Student: How does a binder grip a greasy helical patch edged with arginines and polar loops? That is the problem at this site on an OmpR/PhoB-type domain-containing protein from Actinosynnema sp. ALI-1.44.

The target: MLSDDGSPVRIGSGRLRCLLAALVLKANNVVGFDELVEAVWGDDLPANPRPAVYTLVARLRAIIGNAAAIEAGADGYRLGSRRSRRGVGVVA

The starting 71-residue minibinder: DAEKEFRAAKREFESLIEELKATGTDEEILDLADFFKEYFDNYSDYSYEELYSALQEFINIIKKILKKNKQ

The predicted pose of the binder on its target:
Amino acid sequence: MLSDDGSPVRIGSGRLRCLLAALVLKANNVVGFDELVEAVWGDDLPANPRPAVYTLVARLRAIIGNAAAIEAGADGYRLGSRRSRRGVGVVA
Amino acid sequence: DAEKEFRAAKREFESLIEELKATGTDEEILDLADFFKEYFDNYSDYSYEELYSALQEFINIIKKILKKNKQ
């Protein structure tokens, strides 16, 4: 058997689904990095959680395209409406 | 009530998934959509209002993808 890695871990399949679920459940709100890591990996943390999250986000953006925006916050990511332009200086 | 609204949205979501399958949508999108169909059934820690809100966001995403598939 080819067991150079020996690991059954397949990054991307189940992980993308968990990432999207976490973002959608808190849509329009920033989901913190620690919360994303826990949602995606639970107790099976990767050696480098932040790069792994960045990779998953990039993949998710590629999959959903312009159907939704995934925006980086200071300490996490947010799923929101695709570019929402409002005249915020306009009163009602 | 919130449970009725969630179940109605879930039926709409399931119908949209079938439409996605019929349009030859990207397999990764179909896999994500099928996962989400069952995901909301398994997470009873959330209120029906929260599940409804999340499901509506995903419904909006799927509708936009369906529109792009028609283009």
């Amino acid at each position: 058997m080819l067991s150079d890695d020996g690991s059954p871990v397949r990054i991307g399949s189940g992980r993308l689904r968990c990432l999207l679920a976490a973002l959608v459940l808190k849509a329009n709100n920033v989901v913190g990095f620690d919360e994303l890591v826990e949602a995606v990996w639970g107790d099976d943390l990767p050696a480098n959680p932040r790069p792994a999250v960045y990779t998953l986000v990039a993949r998710l953006r590629a999959i959903i395209g312009n159907a939704a925006a995934i925006e980086a916050g200071a300490d996490g990511y947010r799923l929101g409406s695709r570019r929402s332009r409002r005249g915020v200086g306009v009163v009602a | 009530d919130a449970e009725k609204e969630f179940r109605a949205a879930k039926r709409e979501f399931e119908s949209l998934i079938e439409e996605l399958k019929a349009t030859g949508t990207d397999e990764e999108i179909l896999d994500l959509a099928d996962f989400f169909k069952e995901y909301f059934d398994n997470y009873s820690d959330y209120s029906y209002e929260e599940l409804y809100s999340a499901l509506q966001e995903f419904i909006n995403i799927i509708k936009k993808i369906l529109k792009k598939n028609k283009q």

Tutor: It has to bury nonpolar surface without stranding polar groups. Here the binder's second and third helices face the site. All structures and outcomes we discuss are computed, not measured. The best design so far is our reference.

Student: Say we engineer E28D/F58W/K64F into the binder, where Glu28 touches target Ile63, Phe58 target Leu20 and Val24, and Lys64 target Ala67. Gain, loss, or no real change?

Tutor: A predicted loss, with no reliable binding arrangement. The larger rings may crowd the interface, but no single edit can be blamed.

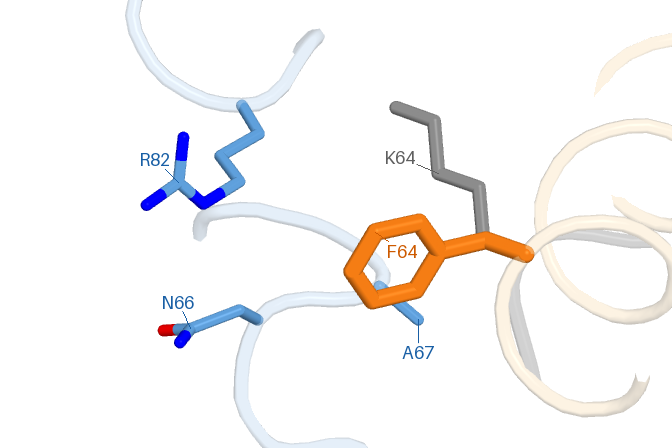
K64F near target Asn66, Ala67 and Arg82, overlaid on the earlier design's pose, with the old side chain gray, the new orange and target residues blue. Each close-up shows one of several predicted models, with close polar atoms joined by dashes; only those that persist from model to model count as bonds in the text.

Student: Quick sanity check on L32D, replacing a leucine that rests against target Leu16, Arg17 and Leu20: gain, loss, or wash?

Tutor: Loss, in the model, and the binder no longer docks convincingly. Burying a carboxylate among leucines probably costs more than the nearby arginine can repay.

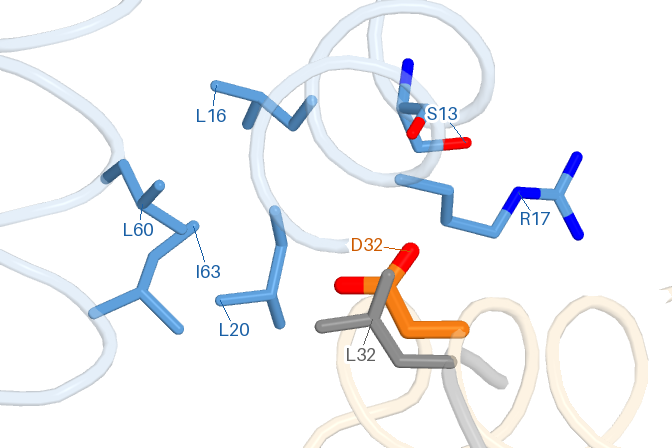
L32D beside target Leu16, Arg17 and Leu20.

Student: Binder Ile65 leans on target Ala67. Where does I65A stand?

Tutor: Behind the reference, as predicted, with its placement uncertain. A methyl group is probably too small to cover that loop.

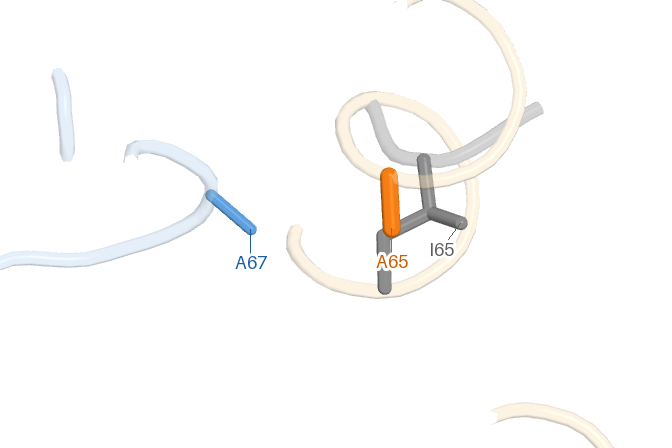
I65A opposite target Ala67.

Student: Does Y39R/A54G/F58P improve complementarity? Tyr39 meets target Ala21 and Leu25, Ala54 target Val24 and Leu25, and Phe58 target Leu20 and Val24.

Tutor: No, predicted binding worsens, and no clear complex emerges. Glycine and proline could destabilize the third helix, while arginine brings charge to a nonpolar surface.

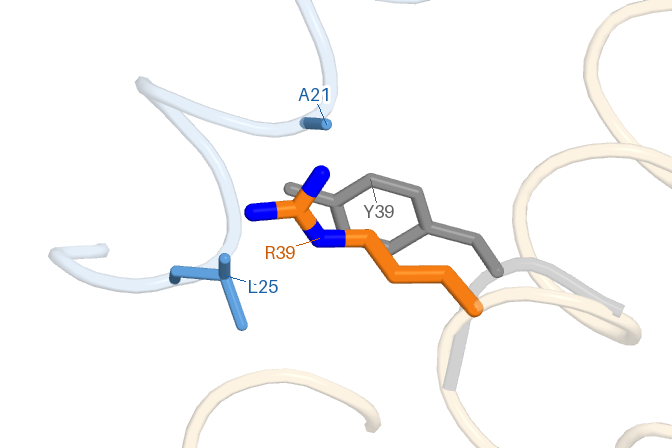
Y39R near target Ala21 and Leu25.

Student: Does E28D/A54L/E57M bind less or more avidly? Glu28 lies against target Ile63, Ala54 against target Val24 and Leu25, and Glu57 against target Ala27.

Tutor: Less avidly, the model suggests. Without a trustworthy structure, contacts cannot explain why. Both candidates carrying E28D fall behind, but neither isolates it.

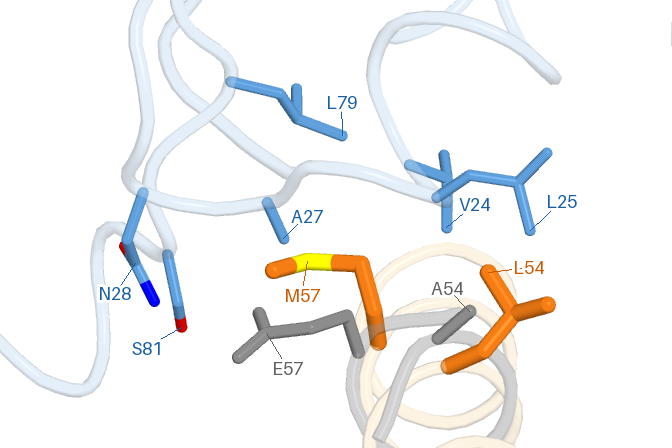
E57M and A54L near target Val24, Leu25, Ala27 and Asn28.

Student: What happens when the binder carries I29F? Ile29 only grazes target Ile63.

Tutor: Predicted binding improves, so this becomes the reference. Phe29 settles against target Ile63 and Ile64, although binder Phe58 loses target Val24. The ring probably covers hydrophobic surface that isoleucine could hardly reach.

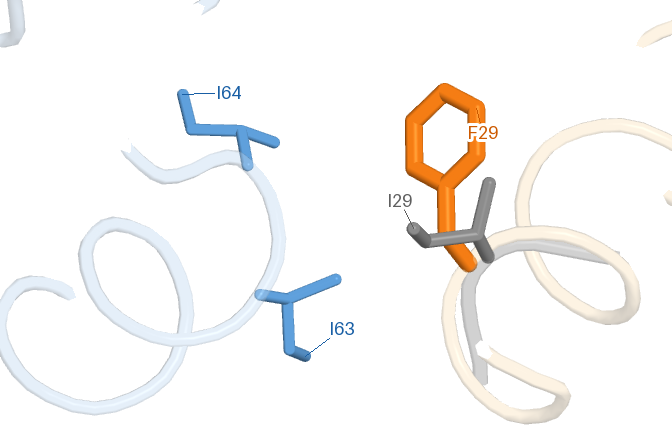
I29F beside target Ile63 and Ile64.

Student: Say we introduce E57A. In this reference, Glu57 touches target Ala27 and hydrogen-bonds to target Asn28 and Ser81, including the serine's backbone. Gain, loss, or no real change?

Tutor: No real change is predicted, and Glu57 stays. Alanine merely brushes target Val24 and Ala27, and binder Leu32 loses target Leu20. The hydrogen bonds may be worth little more than bonds to water.

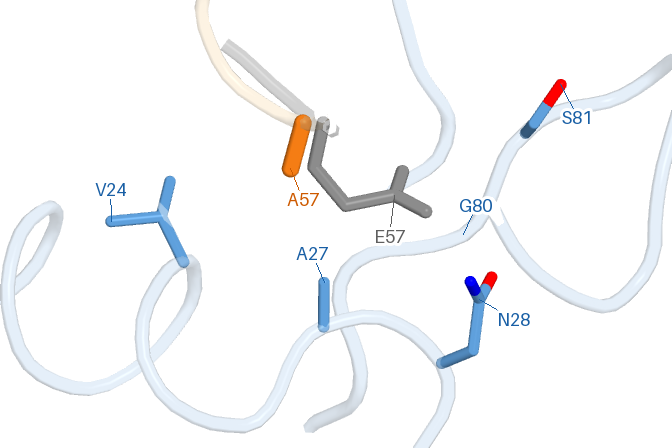
E57A near target Ala27, Asn28 and Ser81.

Student: Gain, loss, or wash for F29L/A54R/I65A? Phe29 covers target Ile63 and Ile64, Ala54 target Val24 and Leu25, and Ile65 target Ala67.

Tutor: A large predicted loss, with no dependable docking. It removes the helpful ring and repeats the unfavorable I65A, so Arg54 need not be responsible.

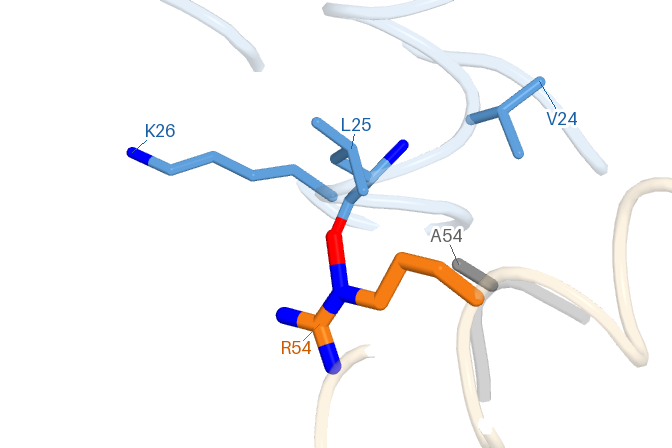
A54R near target Val24, Leu25 and Lys26.

Student: Where does L32V/F40Y/N60Q stand? Leu32 contacts target Leu16, Arg17, Leu20 and Ile63, Phe40 has no lasting partner, and Asn60 skims target Ser81.

Tutor: Far behind the reference in the predictions, and not reliably placed. Valine is shorter and less suited to helices, so it may underfill leucine's niche, though the other edits could contribute.

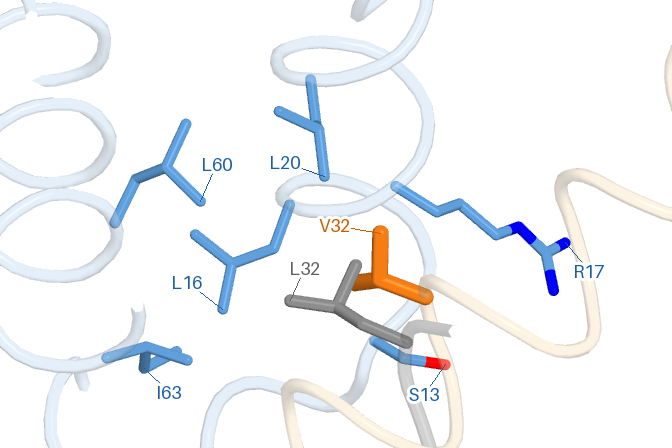
L32V among target Leu16, Arg17, Leu20 and Ile63.

Student: Does L32F/L51I/E57R improve complementarity? Leu32 fills that same niche, Leu51 grazes target Leu25, and Glu57 bonds to target Asn28 and Ser81.

Tutor: No, computed binding worsens, and the arrangement is uncertain. Phenylalanine may be too bulky. All three replacements suggest that Leu32 fits closely, but only aspartate is tested alone.

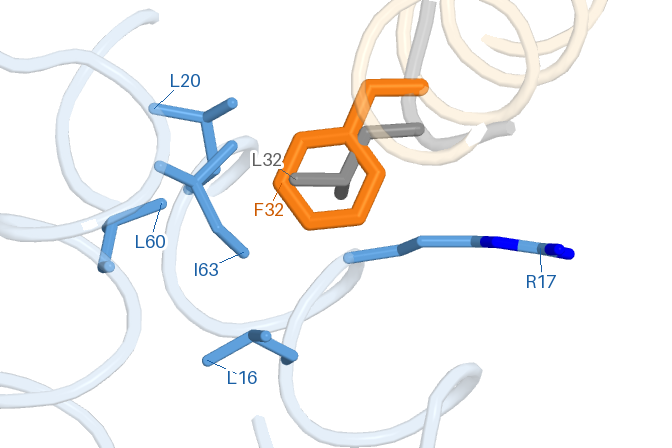
L32F among target Leu16, Arg17, Leu20 and Ile63.

Student: Is D26A/E28M/F35K less or more avid? Asp26 brushes target Ile63, Glu28 touches it and forms a salt bridge with target Arg59, and Phe35 lies against target Arg17.

Tutor: Much less avid, by prediction, with no convincing complex. Methionine cannot make the salt bridge, and lysine may repel target Arg17.

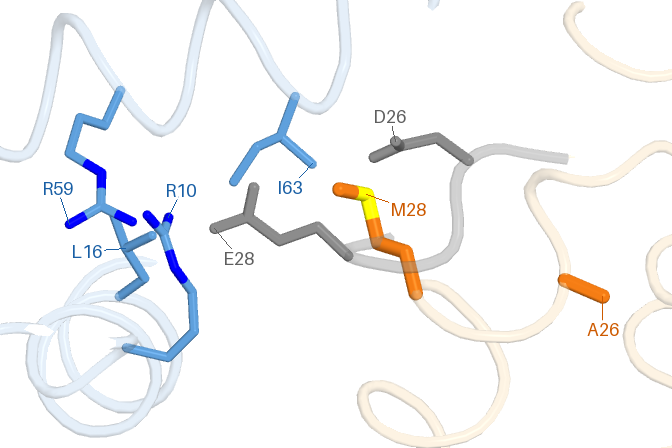
E28M and D26A near target Arg59 and Ile63, overlaid on the earlier design's pose.

Student: What happens with F36M/E50T/K64N? Phe36 contacts target Leu20 and Ala21, Glu50 has no consistent partner, and Lys64 touches target Ala67.

Tutor: Predicted binding improves, and all three carry forward. Met36 keeps both contacts and adds target Val24, Thr50 skims target Leu25, and Asn64 adds a hydrogen bond to target Ala67's backbone. Binder Phe58 regains target Val24, while binder Ile61 loses target Ala67. Methionine's flexibility and asparagine's bond could each help.

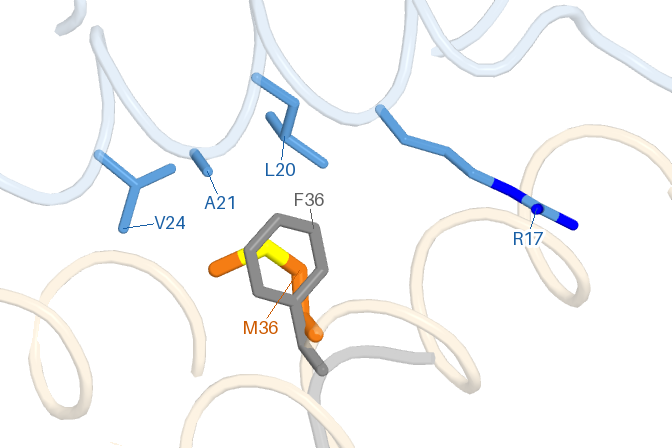
F36M beside target Leu20, Ala21 and Val24.

Student: Say we make Y46F/F58I/I61W. Tyr46 rests on target Leu25, Phe58 on target Leu20 and Val24, and Ile61 on target Ala68 and Leu79. Gain, loss, or no real change?

Tutor: A large predicted loss. Phe46 keeps target Leu25, Ile58 retains only target Val24, and Trp61 spreads over target Leu20, Ala67, Ala68 and Leu79. Touching more residues need not mean fitting better: moving bulk from position 58 to 61 may strain the packing.

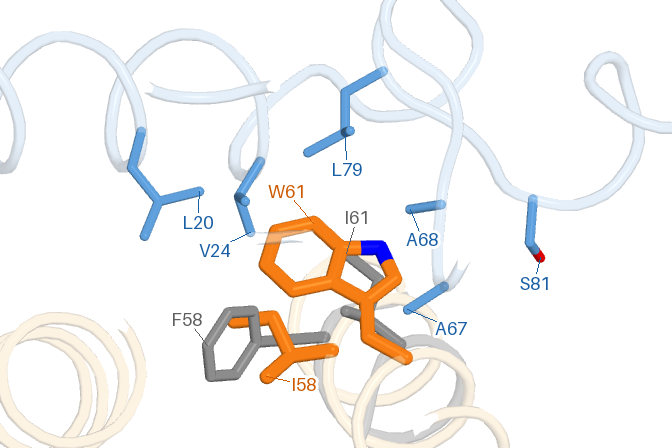
I61W and F58I near target Leu20, Val24, Ala68 and Leu79.

Student: Quick check on E57A in this reference, where Glu57 still touches target Ala27 and bonds to target Asn28 and Ser81: gain, loss, or wash?

Tutor: A predicted wash again, so Glu57 remains. Alanine only grazes target Ala27, reinforcing the inference that those bonds add little.

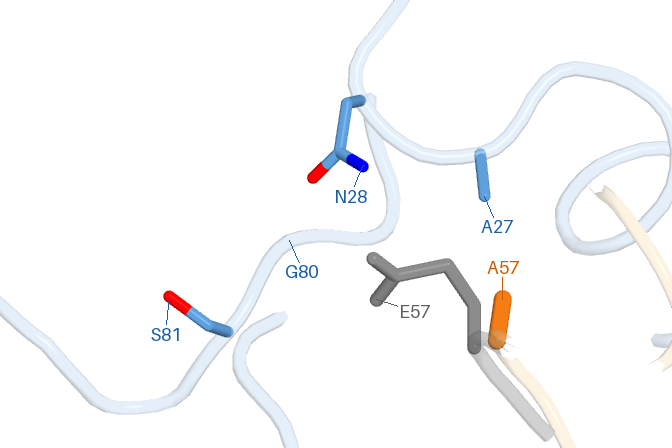
E57A beside target Ala27, Asn28 and Ser81.

Student: Where does E12R/F13L/I65Y stand? Glu12 and Phe13, in the binder's first helix, make no steady target contact, while Ile65 leans on target Ala67.

Tutor: Ahead of the reference in the model, and it takes over. Arg12 and Leu13 still lack target partners, and Tyr65 rests on target Ala67. Binder Ile61 recovers that alanine, and binder Asn64 gains a bond to target Ser81's backbone. The ring may seat the helix better, though the first-helix edits could act indirectly.

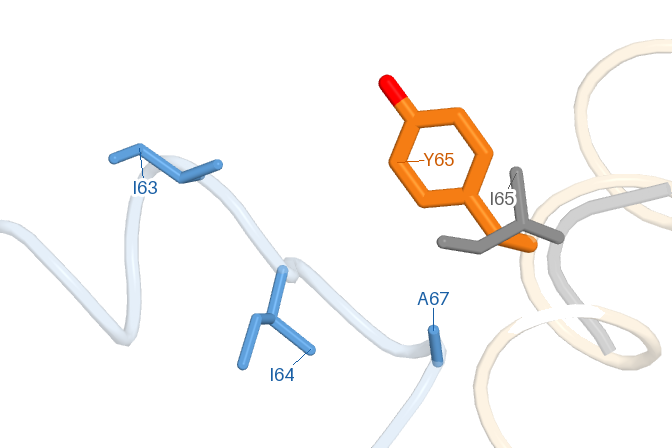
I65Y near target Ile63, Ile64 and Ala67.

Student: Does A22E/Y39V/A54K improve complementarity? Ala22 has no stable target contact, Tyr39 now touches only target Ala21, and Ala54 meets target Val24 and Leu25.

Tutor: Yes, predicted binding improves, and all three are kept. Glu22 remains without a partner, and Val39 shifts to target Leu25. Lys54 lies along target Leu25 and Lys26 and hydrogen-bonds to target Ala27's backbone. Binder Phe40 gains target Val24, binder Tyr43 gains target Leu25, and binder Tyr46 bonds to that leucine's backbone. The smaller valine may let these rings approach, but the edits share the credit.

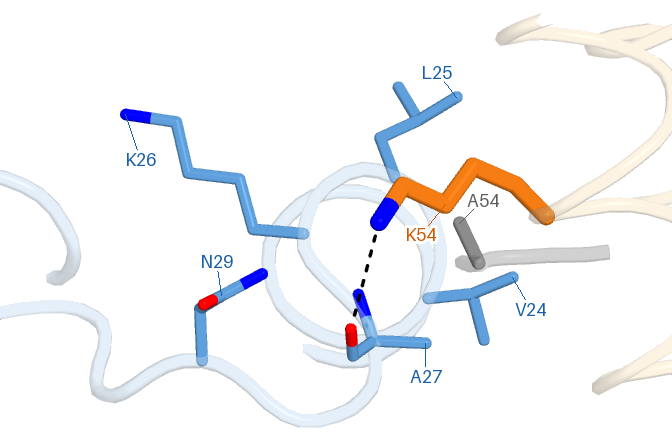
A54K beside target Leu25, Lys26 and Ala27.

Student: Which design is best overall?

Tutor: That last candidate, predicted to bind far better than the start, with a confidently modelled interface: DAEKEFRAAKRRLESLIEELKETGTDEEFLDLADFMKEVFDNYSDYSYETLYSKLQEFINIIKNYLKKNKQ

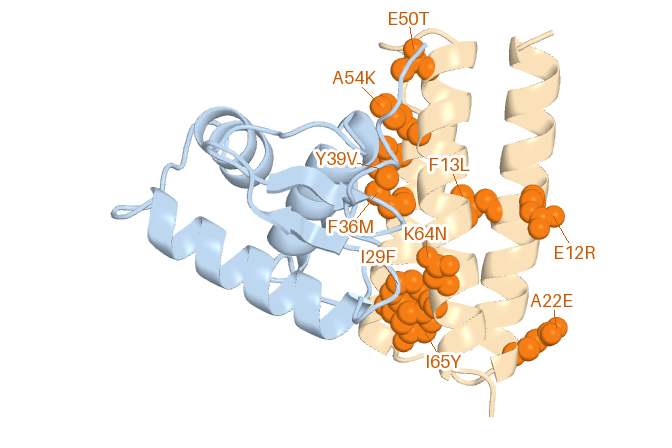
The final complex, with the target pale blue, the binder pale orange and side chains changed from the start as orange spheres.

Student: So what does this target want?

Tutor: The predictions favor a well-fitted nonpolar center: binder Leu32 against target Leu16 and Leu20, and an aromatic ring at 29 over target Ile63 and Ile64. Binder Ile61 and a large side chain at 65 cover the loop around target Ala67. Single edits support the choices at 29, 32 and 65; the rest is less certain.

Binder Met36, Val39, Phe40, Tyr43, Tyr46 and Phe58 cover the helix running from target Leu20 to Leu25. At the rim, the favored design pairs binder Glu28 and Asp31 with target Arg59 and Arg17, and offers the target's backbone hydrogen bonds from binder Lys54 and Asn64. Binder Glu57 appears dispensable.

The predictions argue against a carboxylate at 32 or alanine at 65. More tentatively, they discourage resizing Leu32, replacing Phe58, putting tryptophan at 61, breaking the third helix or placing positive charge beside the target's arginines.